# Mutations in a nanobody designed against cytidine deaminase

Target, cytidine deaminase: MDWQPLIKAAHEAIKNSYAPYSHYRVASSILGESGKIYTGVNVENASYGLTVCAERTAIFRAISEGERKFKALFVLADGNNKPVPCGACLQVIKEFANSIPIACGTLGSEEIFLSNLNELLPYPFEFKKG

Starting nanobody, numbered sequentially along the chain: QLQLVESGGGLVQAGGSLRLSCTASGRARAMGWFRQGPGKEREFVALISLSGDFQYYADSVKGRFTISRDNAKNTLYLQMNSLKSEDTAVYYCAATNNPIVYISNLDYWGKGTRVTVSS

A model of the two together, with the target as the first chain:
């Protein structure tokens, strides 16, 4: 697949990041099974435990619009050379995806970190009904 | 331990097309093309993952170059269209088997194939 639409969408979205406390802007773009792209940005709170990351914002937006499975995730950060989704964000992604490619970049750099969900979260929490 | 051998370089007129190939001695998790022009540092051109689900291009070649791979043949391709004089360079194939891929840090490199674009 061509990743340029995901990368472009994240670059456009990062302007809307709400990060007045850390000044660390993050955007994410996620490709739904439908072929639609959804974006999210980090939304900080003065009580840091209430902060929502860009990845979860994008996922929750996509789920609210009817998506249930995802094909690819891109994360773009300002001021970080090698952003990687945290374990909590990876676990949220795992709820709605099998092994999908995950790529990360930083503003002002051509460097791309590339991996996939299974490499980043090899032993996810799984709940069995019963 | 991966060996990479590029081919397909040559002299071509501006506006023309050329297809580079890179045969690998084994399967690689990611493969890419880099180039080094006269008096310049090596620069990134394009990268492709094993499944092909990730393809990424430098801004200078986007829309003109297409990266692809044939995993059955362990072969990487670069289709170069609308060539310009600034595309003149030695083109290097590179690869890695690391589960986490950084385009600035690939492990295996070919010896390169020369592309010259004349006006």
């Amino acid at each position: 697949m061509d990743w340029q639409p995901l990368i472009k969408a994240a670059h456009e979205a990062i302007k809307n990041s709400y990060a007045p406390y850390s000044h660390y802007r993050v955007a994410s773009s996620i490709l739904g099974e439908s072929g639609k792209i959804y974006t999210g940005v980090n939304v900080e709170n003065a009580s840091y435990g209430l902060t929502v990351c860009a990845e979860r914002t994008a996922i929750f937006r996509a789920i609210s619009e009817g998506e249930r499975k995802f094909k690819a995730l891109f994360v773009l950060a300002d001021g970080n050379n090698k952003p990687v989704p945290c374990g909590a964000c990876l676990q949220v992604i795992k709820e709605f995806a099998n092994s999908i490619p995950i790529a990360c970049g930083t503003l002002g750099s051509e460097e791309i970190f590339l991996s996939n969900l299974n490499e980043l979260l090899p032993y996810p929490f799984e709940f069995k009904k019963g | 331990q991966l060996q990479l051998v590029e081919s397909g370089g040559g002299l071509v007129q501006a506006g023309g097309s050329l297809r580079l190939s890179c045969t690998a001695s084994g399967r690689a998790r990611a493969m890419g093309w880099f180039r080094q022009g006269p008096g310049k540092e090596r620069e990134f051109v394009a990268l492709i993952s094993l499944s092909g689900d990730f393809q990424y291009y430098a801004d200078s070649v986007k829309g003109r170059f297409t990266i692809s791979r044939d995993n059955a043949k362990n072969t990487l391709y670069l289709q170069m269209n609308s060539l310009k004089s600034e595309d003149t360079a030695v083109y290097y194939c590179a690869a890695t088997n690391n589960p986490i891929v950084y385009i600035s840090n690939l492990d295996y490199w070919g010896k390169g194939t020369r592309v010259t674009v004349s006006s």

All structures and binding outcomes described here are computational predictions, and none has been measured.

## Trial 1. Isoleucine 103 to histidine

Mutating binder isoleucine 103 to histidine is predicted to be harmful, so the starting nanobody remains the parent, the best design so far. Ile103 rests against target Glu111 and Ile112 and hydrogen-bonds to this strand through its backbone. The variant cannot be placed reliably on the target. A polar imidazole ring probably suits target Ile112 less well than an aliphatic side chain does.

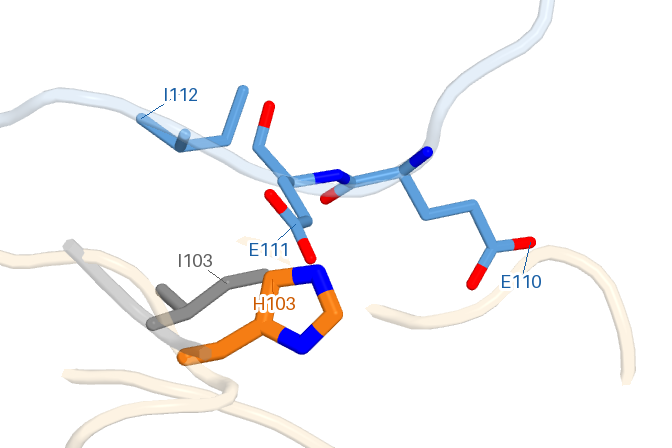
Binder isoleucine 103 (gray) to histidine (orange), with target Glu110, Glu111 and Ile112 in blue. Throughout, dashed lines are the polar contacts of just the one model drawn; the text follows the consensus of the predictions, so the two can differ.

## Trial 2. Valine 101 to aspartate

With binder valine 101 changed to aspartate, the design scores far below the parent and is dropped. Val101 makes a main-chain hydrogen bond with target Leu114 and lies against it, whereas the variant has no dependable binding mode. The likely cost is that of burying a carboxylate beside a leucine, which cannot replace the water around the charge.

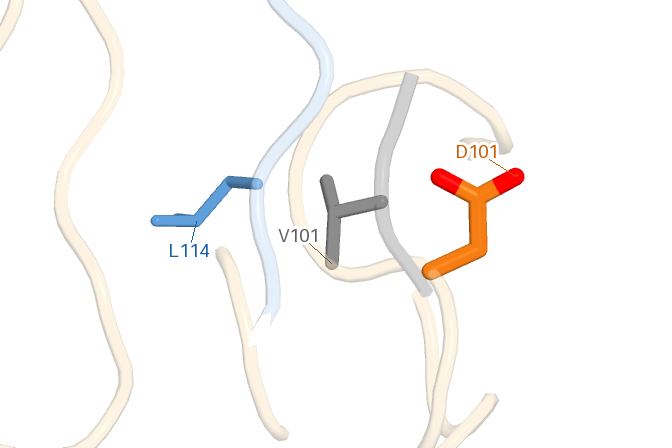
Binder valine 101 to aspartate beside target Leu114, with the variant overlaid on the parent's pose.

## Trial 3. Isoleucine 100 to valine

Shortening binder isoleucine 100 to valine is predicted to be harmless, but brings no gain, and the parent stays. Both side chains contact target Phe113. Valine is still branched and nonpolar, which appears sufficient to preserve this contact.

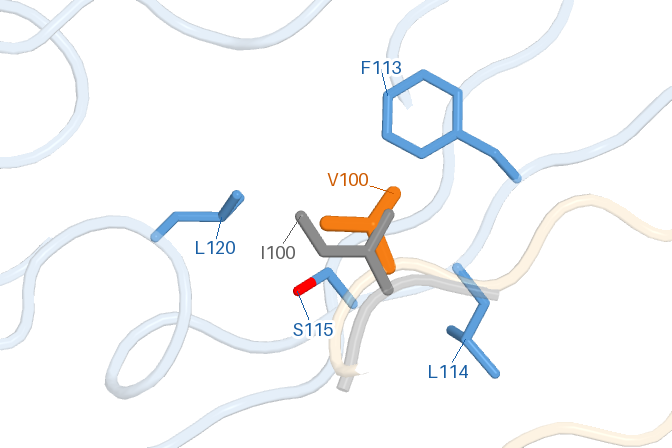
Binder isoleucine 100 to valine, with target Phe113, Leu114, Ser115 and Leu120.

## Trial 4. Proline 99 to alanine

The mutation of binder proline 99 to alanine scores about level with the parent, which is retained. Either residue sits against target Glu119 and hydrogen-bonds through its backbone to target Ser115. Neither interaction seems to require the proline ring.

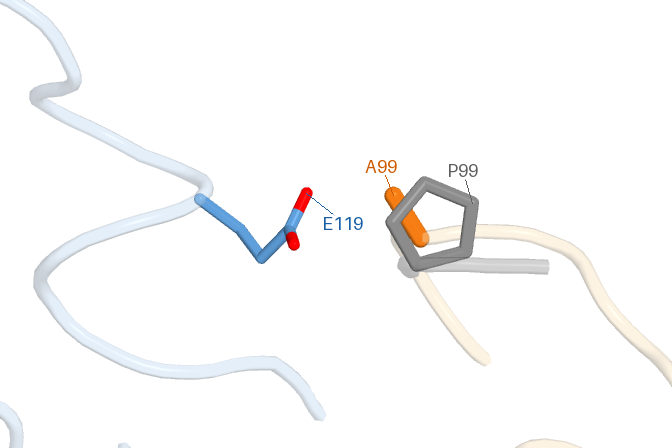
Binder proline 99 to alanine, next to target Glu119.

## Trial 5. Tyrosine 56 to leucine

When binder tyrosine 56 is mutated to leucine, the modelled interaction gets stronger, and the variant becomes the parent. Tyr56 lies against target Ile7 and Ile112, while Leu56 meets target Gln4 in the N-terminal helix. Binder Gln55 gains main-chain hydrogen bonds with target Met1 and Trp3, and the backbones of binder Ile103 and Ser104 lose theirs to target Glu111. The smaller side chain may let the neighbouring backbone settle against the target's N-terminus, outweighing those losses.

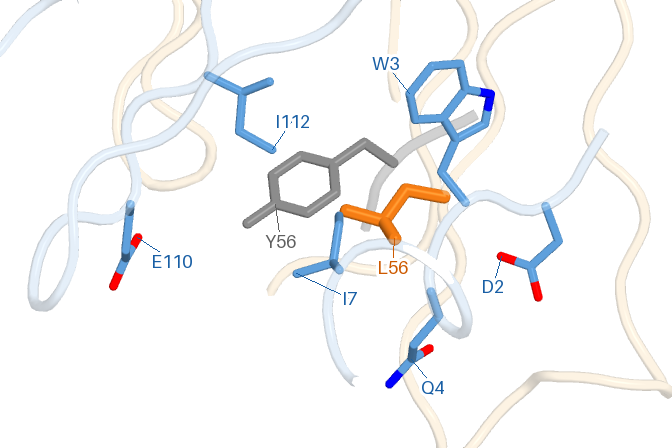
Binder tyrosine 56 to leucine, with target residues including Trp3, Gln4, Ile7 and Ile112.

## Trial 6. Aspartate 53 to proline

Changing binder aspartate 53 to proline is predicted to be very harmful, and aspartate is kept. Asp53 contacts target Pro101, and its backbone hydrogen-bonds to target Met1 and Trp3. No trustworthy complex emerges for the variant. Proline lacks an amide hydrogen and restricts backbone angles, either of which could disrupt this bonding.

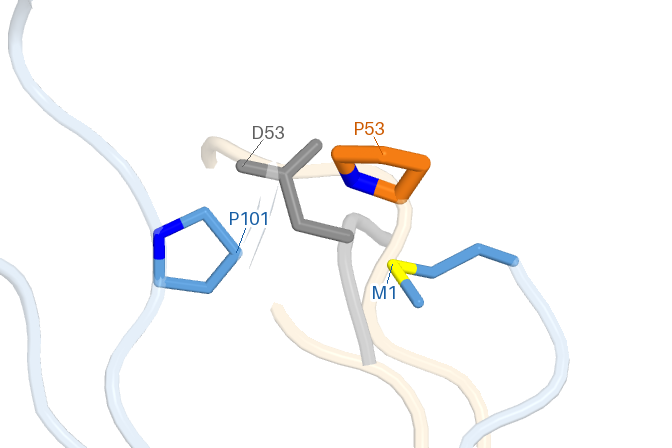
Binder aspartate 53 to proline, with target Met1 and Pro101.

## Trial 7. Arginine 29 to lysine

Binder arginine 29 to lysine leaves the modelled interaction about as strong as before, so the parent stands. Arg29 forms a salt bridge with target Glu119 and a hydrogen bond to the backbone of target Leu114. Lys29 loses these and only grazes Leu114. The specific bonds therefore seem dispensable, at least while a long, positively charged side chain remains.

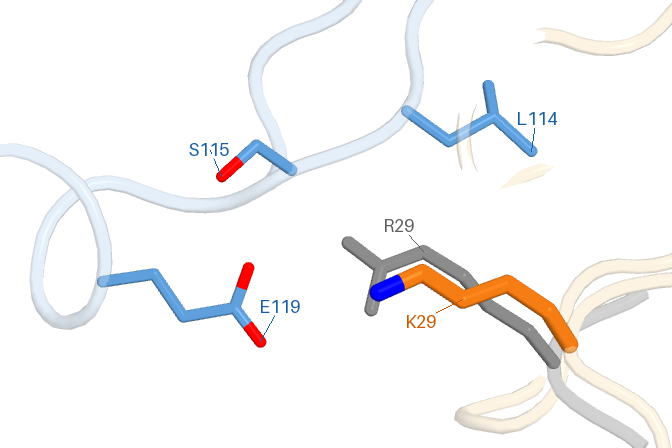
Binder arginine 29 to lysine, with target Leu114, Ser115 and Glu119.

## Trial 8. Phenylalanine 54 to tryptophan

Mutating binder phenylalanine 54 to tryptophan gives a design far inferior by the score, which is discarded. Phe54 nestles among target Trp3, Ala103, Ile112 and Leu114. Trp54 keeps only Leu114 of these and reaches target Pro101.

Binder Asp53 also loses its backbone hydrogen bonds to target Met1 and Trp3, and binder Gln55 its bond to Met1. New contacts from binder Leu56, Lys62 and Pro99 to target Trp3, Asp2 and Ser115, respectively, do not compensate. The indole is probably too large for this hydrophobic pocket and displaces the adjoining backbone.

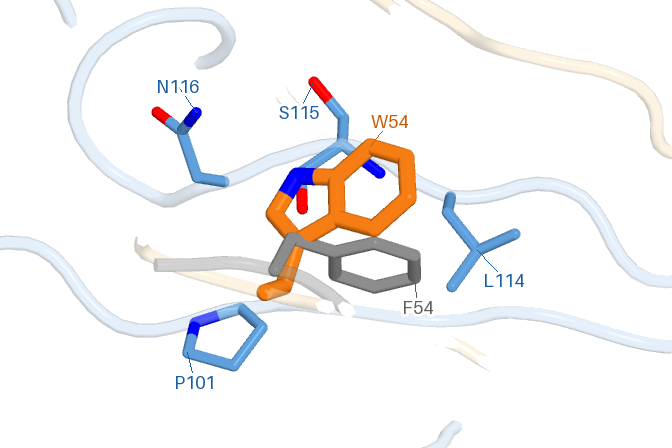
Binder phenylalanine 54 to tryptophan near target Pro101, Leu114, Ser115 and Asn116, with the parent overlaid on the variant's pose.

## Trial 9. Phenylalanine 54 to methionine

Binder phenylalanine 54 to methionine scores far below the parent and is not kept. The variant's placement is too uncertain to tell whether any packing with target Trp3, Ala103, Ile112 or Leu114 survives. Hydrophobicity alone appears insufficient, perhaps because a slender, flexible chain fills the pocket less well than a flat, rigid ring.

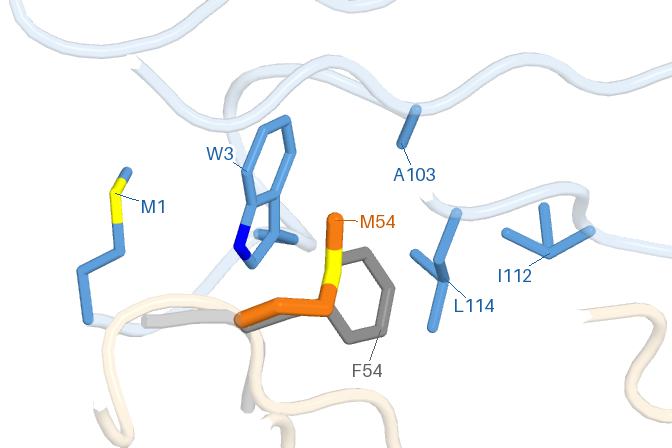
Binder phenylalanine 54 to methionine, with target Met1, Trp3, Ala103, Ile112 and Leu114.

## Trial 10. Arginine 29 to glycine

On changing binder arginine 29 to glycine, the modelled interaction gets weaker, and arginine stays. The bonds to target Glu119 and Leu114 disappear, and Gly29 makes no persistent contact. The main-chain bond with target Met1 shifts from binder Asp53 to Gly52, and binder Val101 no longer packs against target Leu114, although binder Pro99 and Ile103 regain contacts with target Glu119 and Glu111, respectively.

Since lysine is tolerated without the salt bridge, the penalty more plausibly reflects lost charge, lost bulk or added loop flexibility.

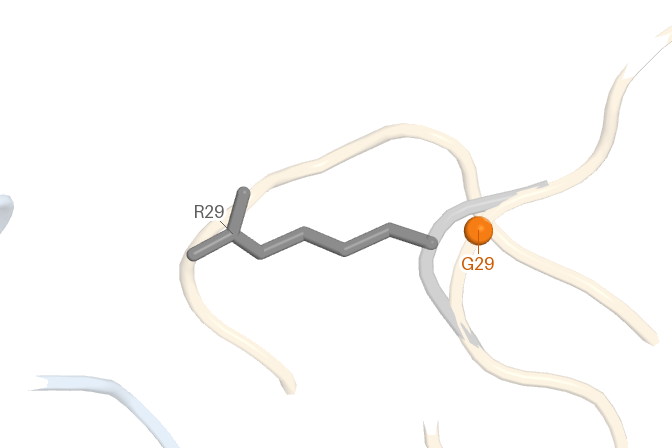
Binder arginine 29 to glycine, with the parent overlaid on the variant's pose and no target residue near enough to draw.

## Trial 11. Glutamine 55 to threonine

Binder glutamine 55 to threonine is predicted to be harmless, though it does not displace the parent. Thr55 preserves the main-chain hydrogen bonds with target Met1 and Trp3 and adds side-chain bonds to the backbone of target Met1 and Asp2. Binder Asp53 loses its bond to Met1, so the gains and the loss may cancel.

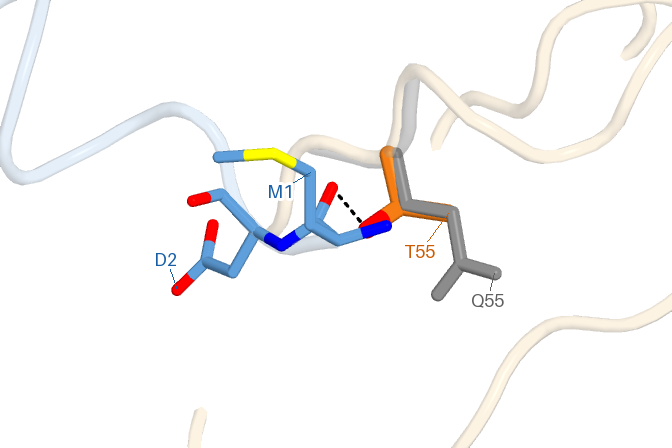
Binder glutamine 55 to threonine, with target Met1 and Asp2.

## Trial 12. Glutamine 55 to arginine

With binder glutamine 55 mutated to arginine, the design is comparable by the score, and glutamine is retained. The backbone again pairs with target Met1 and Trp3, and Arg55 also leans on Met1. Binder Ile103 gains contact with target Glu110, while binder Asp53 loses its bond to Met1. Tolerance of such different side chains suggests that position 55 works mainly through its backbone.

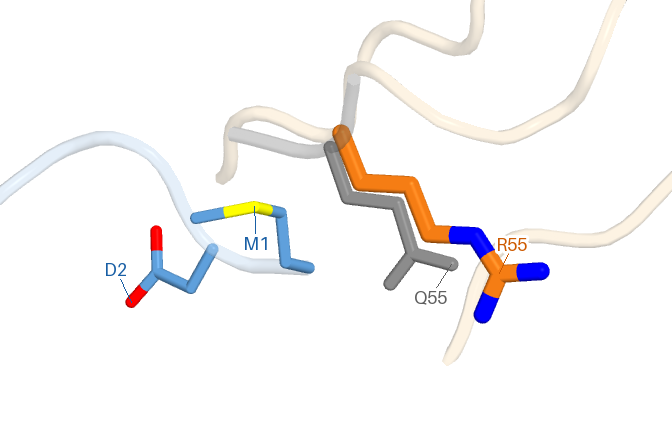
Binder glutamine 55 to arginine, with target Met1 and Asp2.

## Trial 13. Serine 49 to proline

Mutating binder serine 49 to proline makes the modelled interaction much weaker, leaving the parent in place. Ser49 only brushes target Leu114, and the variant finds no well-defined position, so the contacts do not explain a loss this large. Proline may distort the nanobody strand leading into residues 53 to 56.

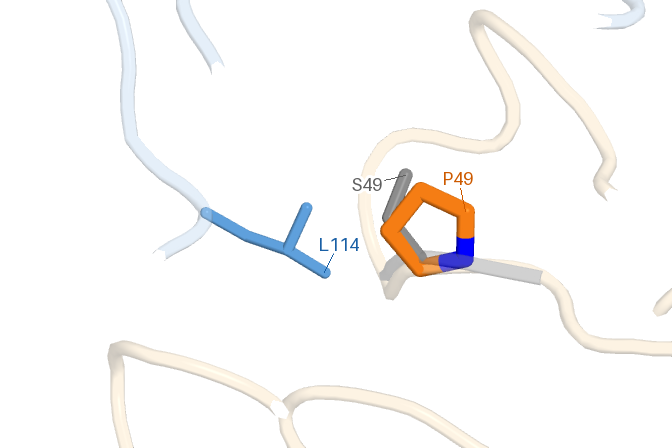
Binder serine 49 to proline near target Leu114, with the variant overlaid on the parent's pose.

## Trial 14. Glycine 52 to aspartate

Binder glycine 52 to aspartate is predicted to be severely harmful and is rejected. Gly52 has only marginal contact with target Met1, and the variant complex cannot be modelled with confidence. There may be no room for a charged side chain here, or the loop may need backbone angles that favor glycine.

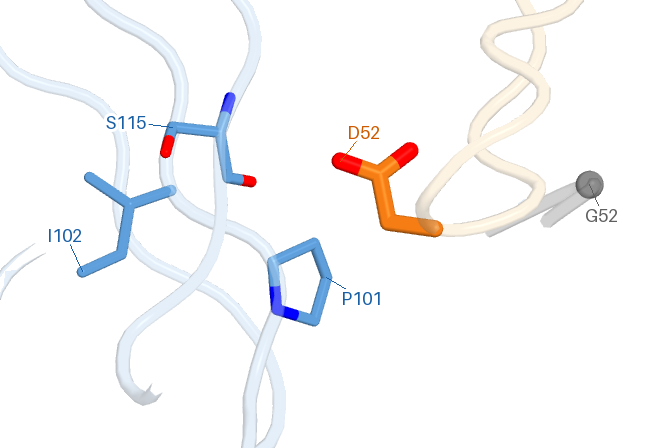
Binder glycine 52 to aspartate near target Pro101, Ile102 and Ser115, with the variant overlaid on the parent's pose.

## Trial 15. Phenylalanine 54 to glutamate

The change of binder phenylalanine 54 to glutamate is far inferior by the score, so phenylalanine remains. The variant has no reliable pose to compare with the parent's packing among target Trp3, Ala103, Ile112 and Leu114. Glutamate removes the ring and would bring a charge into nonpolar surroundings, both probably unfavorable.

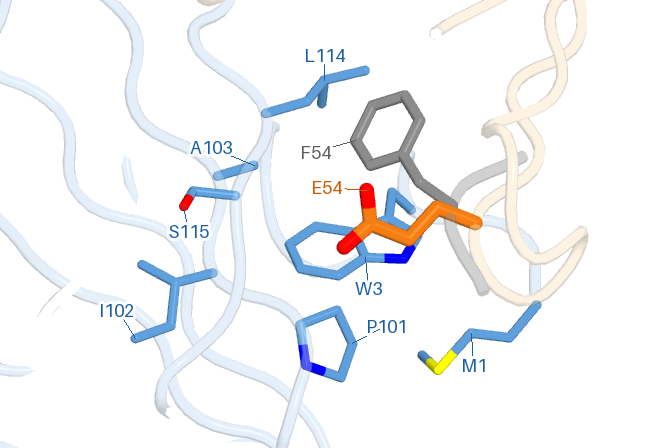
Binder phenylalanine 54 to glutamate, overlaid on the parent's pose, with target residues including Trp3, Pro101, Ala103 and Leu114.

## Trial 16. Isoleucine 100 to tyrosine

Mutating binder isoleucine 100 to tyrosine is predicted to be helpful, and Tyr100 joins Leu56 in the new parent. In the outgoing parent, Ile100 contacts target Glu111 alone, whereas Tyr100 spans target Lys82, Glu111 and Phe113. Valine made little difference here in the starting design, so the benefit plausibly comes from a larger ring that reaches both the lysine and the phenylalanine.

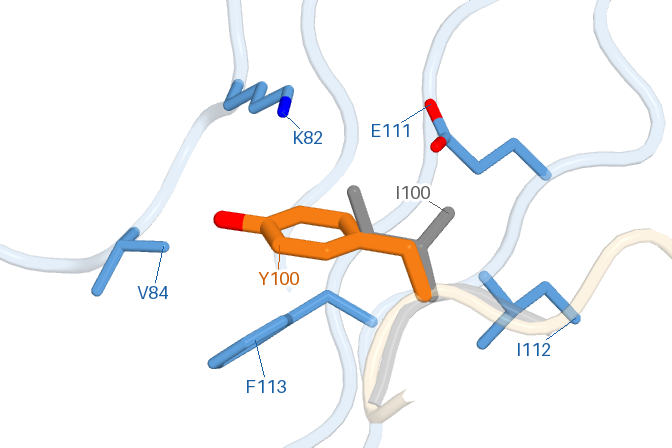
Binder isoleucine 100 to tyrosine, with target Lys82, Val84, Glu111, Ile112 and Phe113.

## Trial 17. Tyrosine 102 to arginine

Binder tyrosine 102 to arginine scores above the parent and is carried forward. Tyr102 lies against target Glu111 and hydrogen-bonds to it, while Arg102 forms a salt bridge with the same residue. Binder Ile103 also gains contact with target Glu110. A positive side chain probably complements these adjacent glutamates better than a neutral phenol does.

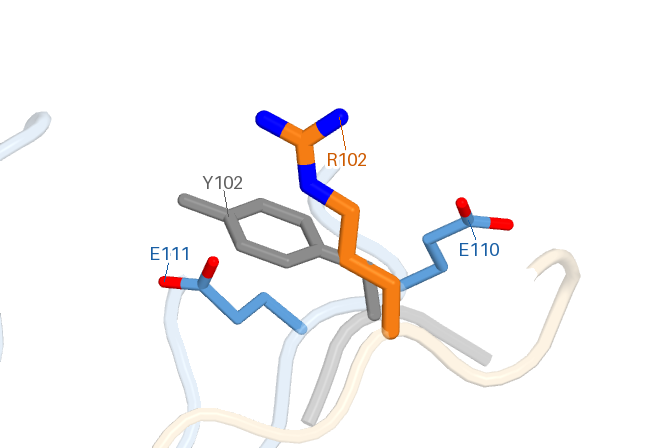
Binder tyrosine 102 to arginine, with target Glu110 and Glu111.

## Trial 18. Aspartate 53 to isoleucine

After mutation of binder aspartate 53 to isoleucine, the modelled interaction gets weaker, and the parent is kept. Ile53 preserves the backbone hydrogen bonds to target Met1 and Trp3 and the contact with target Pro101, and adds packing against Met1. The contacts thus do not account for the decline. As with proline, the residue may suit the loop's conformation less well than aspartate.

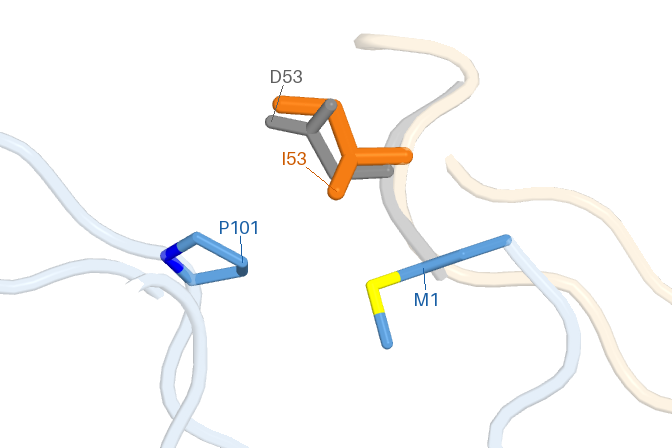
Binder aspartate 53 to isoleucine, with target Met1 and Pro101.

## The final design and what the target favors

The best design overall is the variant from trial 17: QLQLVESGGGLVQAGGSLRLSCTASGRARAMGWFRQGPGKEREFVALISLSGDFQLYADSVKGRFTISRDNAKNTLYLQMNSLKSEDTAVYYCAATNNPYVRISNLDYWGKGTRVTVSS

It carries tyrosine 56 to leucine, isoleucine 100 to tyrosine and tyrosine 102 to arginine. It scores far above the starting nanobody, and its interface is predicted with confidence.

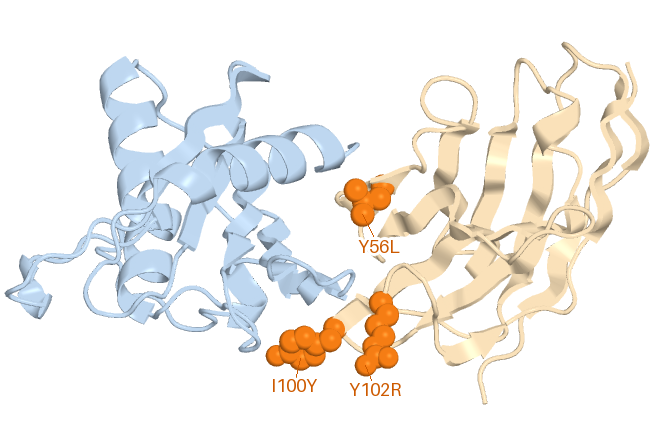
The final complex, with the target in pale blue, the binder in pale orange and side chains that differ from the start as orange spheres.

The predictions favor a binder that combines backbone pairing with closely fitted nonpolar side chains. Binder positions 53 and 55 hydrogen-bond to the target's N-terminus, and between them Phe54 occupies the pocket formed by target Trp3, Ala103, Ile112 and Leu114. Among the residues tried, phenylalanine is strongly preferred at 54, and aspartate is preferred at 53. Leucine is favored over tyrosine at 56, where it contacts target Trp3 and Ile7 in the final model.

Binder residues 99 to 104 run along target residues 110 to 114. Here the predictions favor tyrosine at 100 against target Lys82 and Phe113, arginine at 102 opposite target Glu111, and aliphatic side chains at 101 and 103 against target Leu114 and Ile112. Elsewhere, binder position 29 does best with a long, positive side chain, while 55 accepts varied polar residues and 99 accepts alanine.

The changes to avoid in the binder, according to the models, are negative charge at the hydrophobic positions 54 and 101, a larger or more flexible replacement for Phe54, histidine at 103, isoleucine at 53 and glycine at 29. They also strongly disfavor proline at 49 or 53 and aspartate in place of Gly52, which suggests preserving the shape of the loop that presents Phe54, even at positions that hardly meet the target.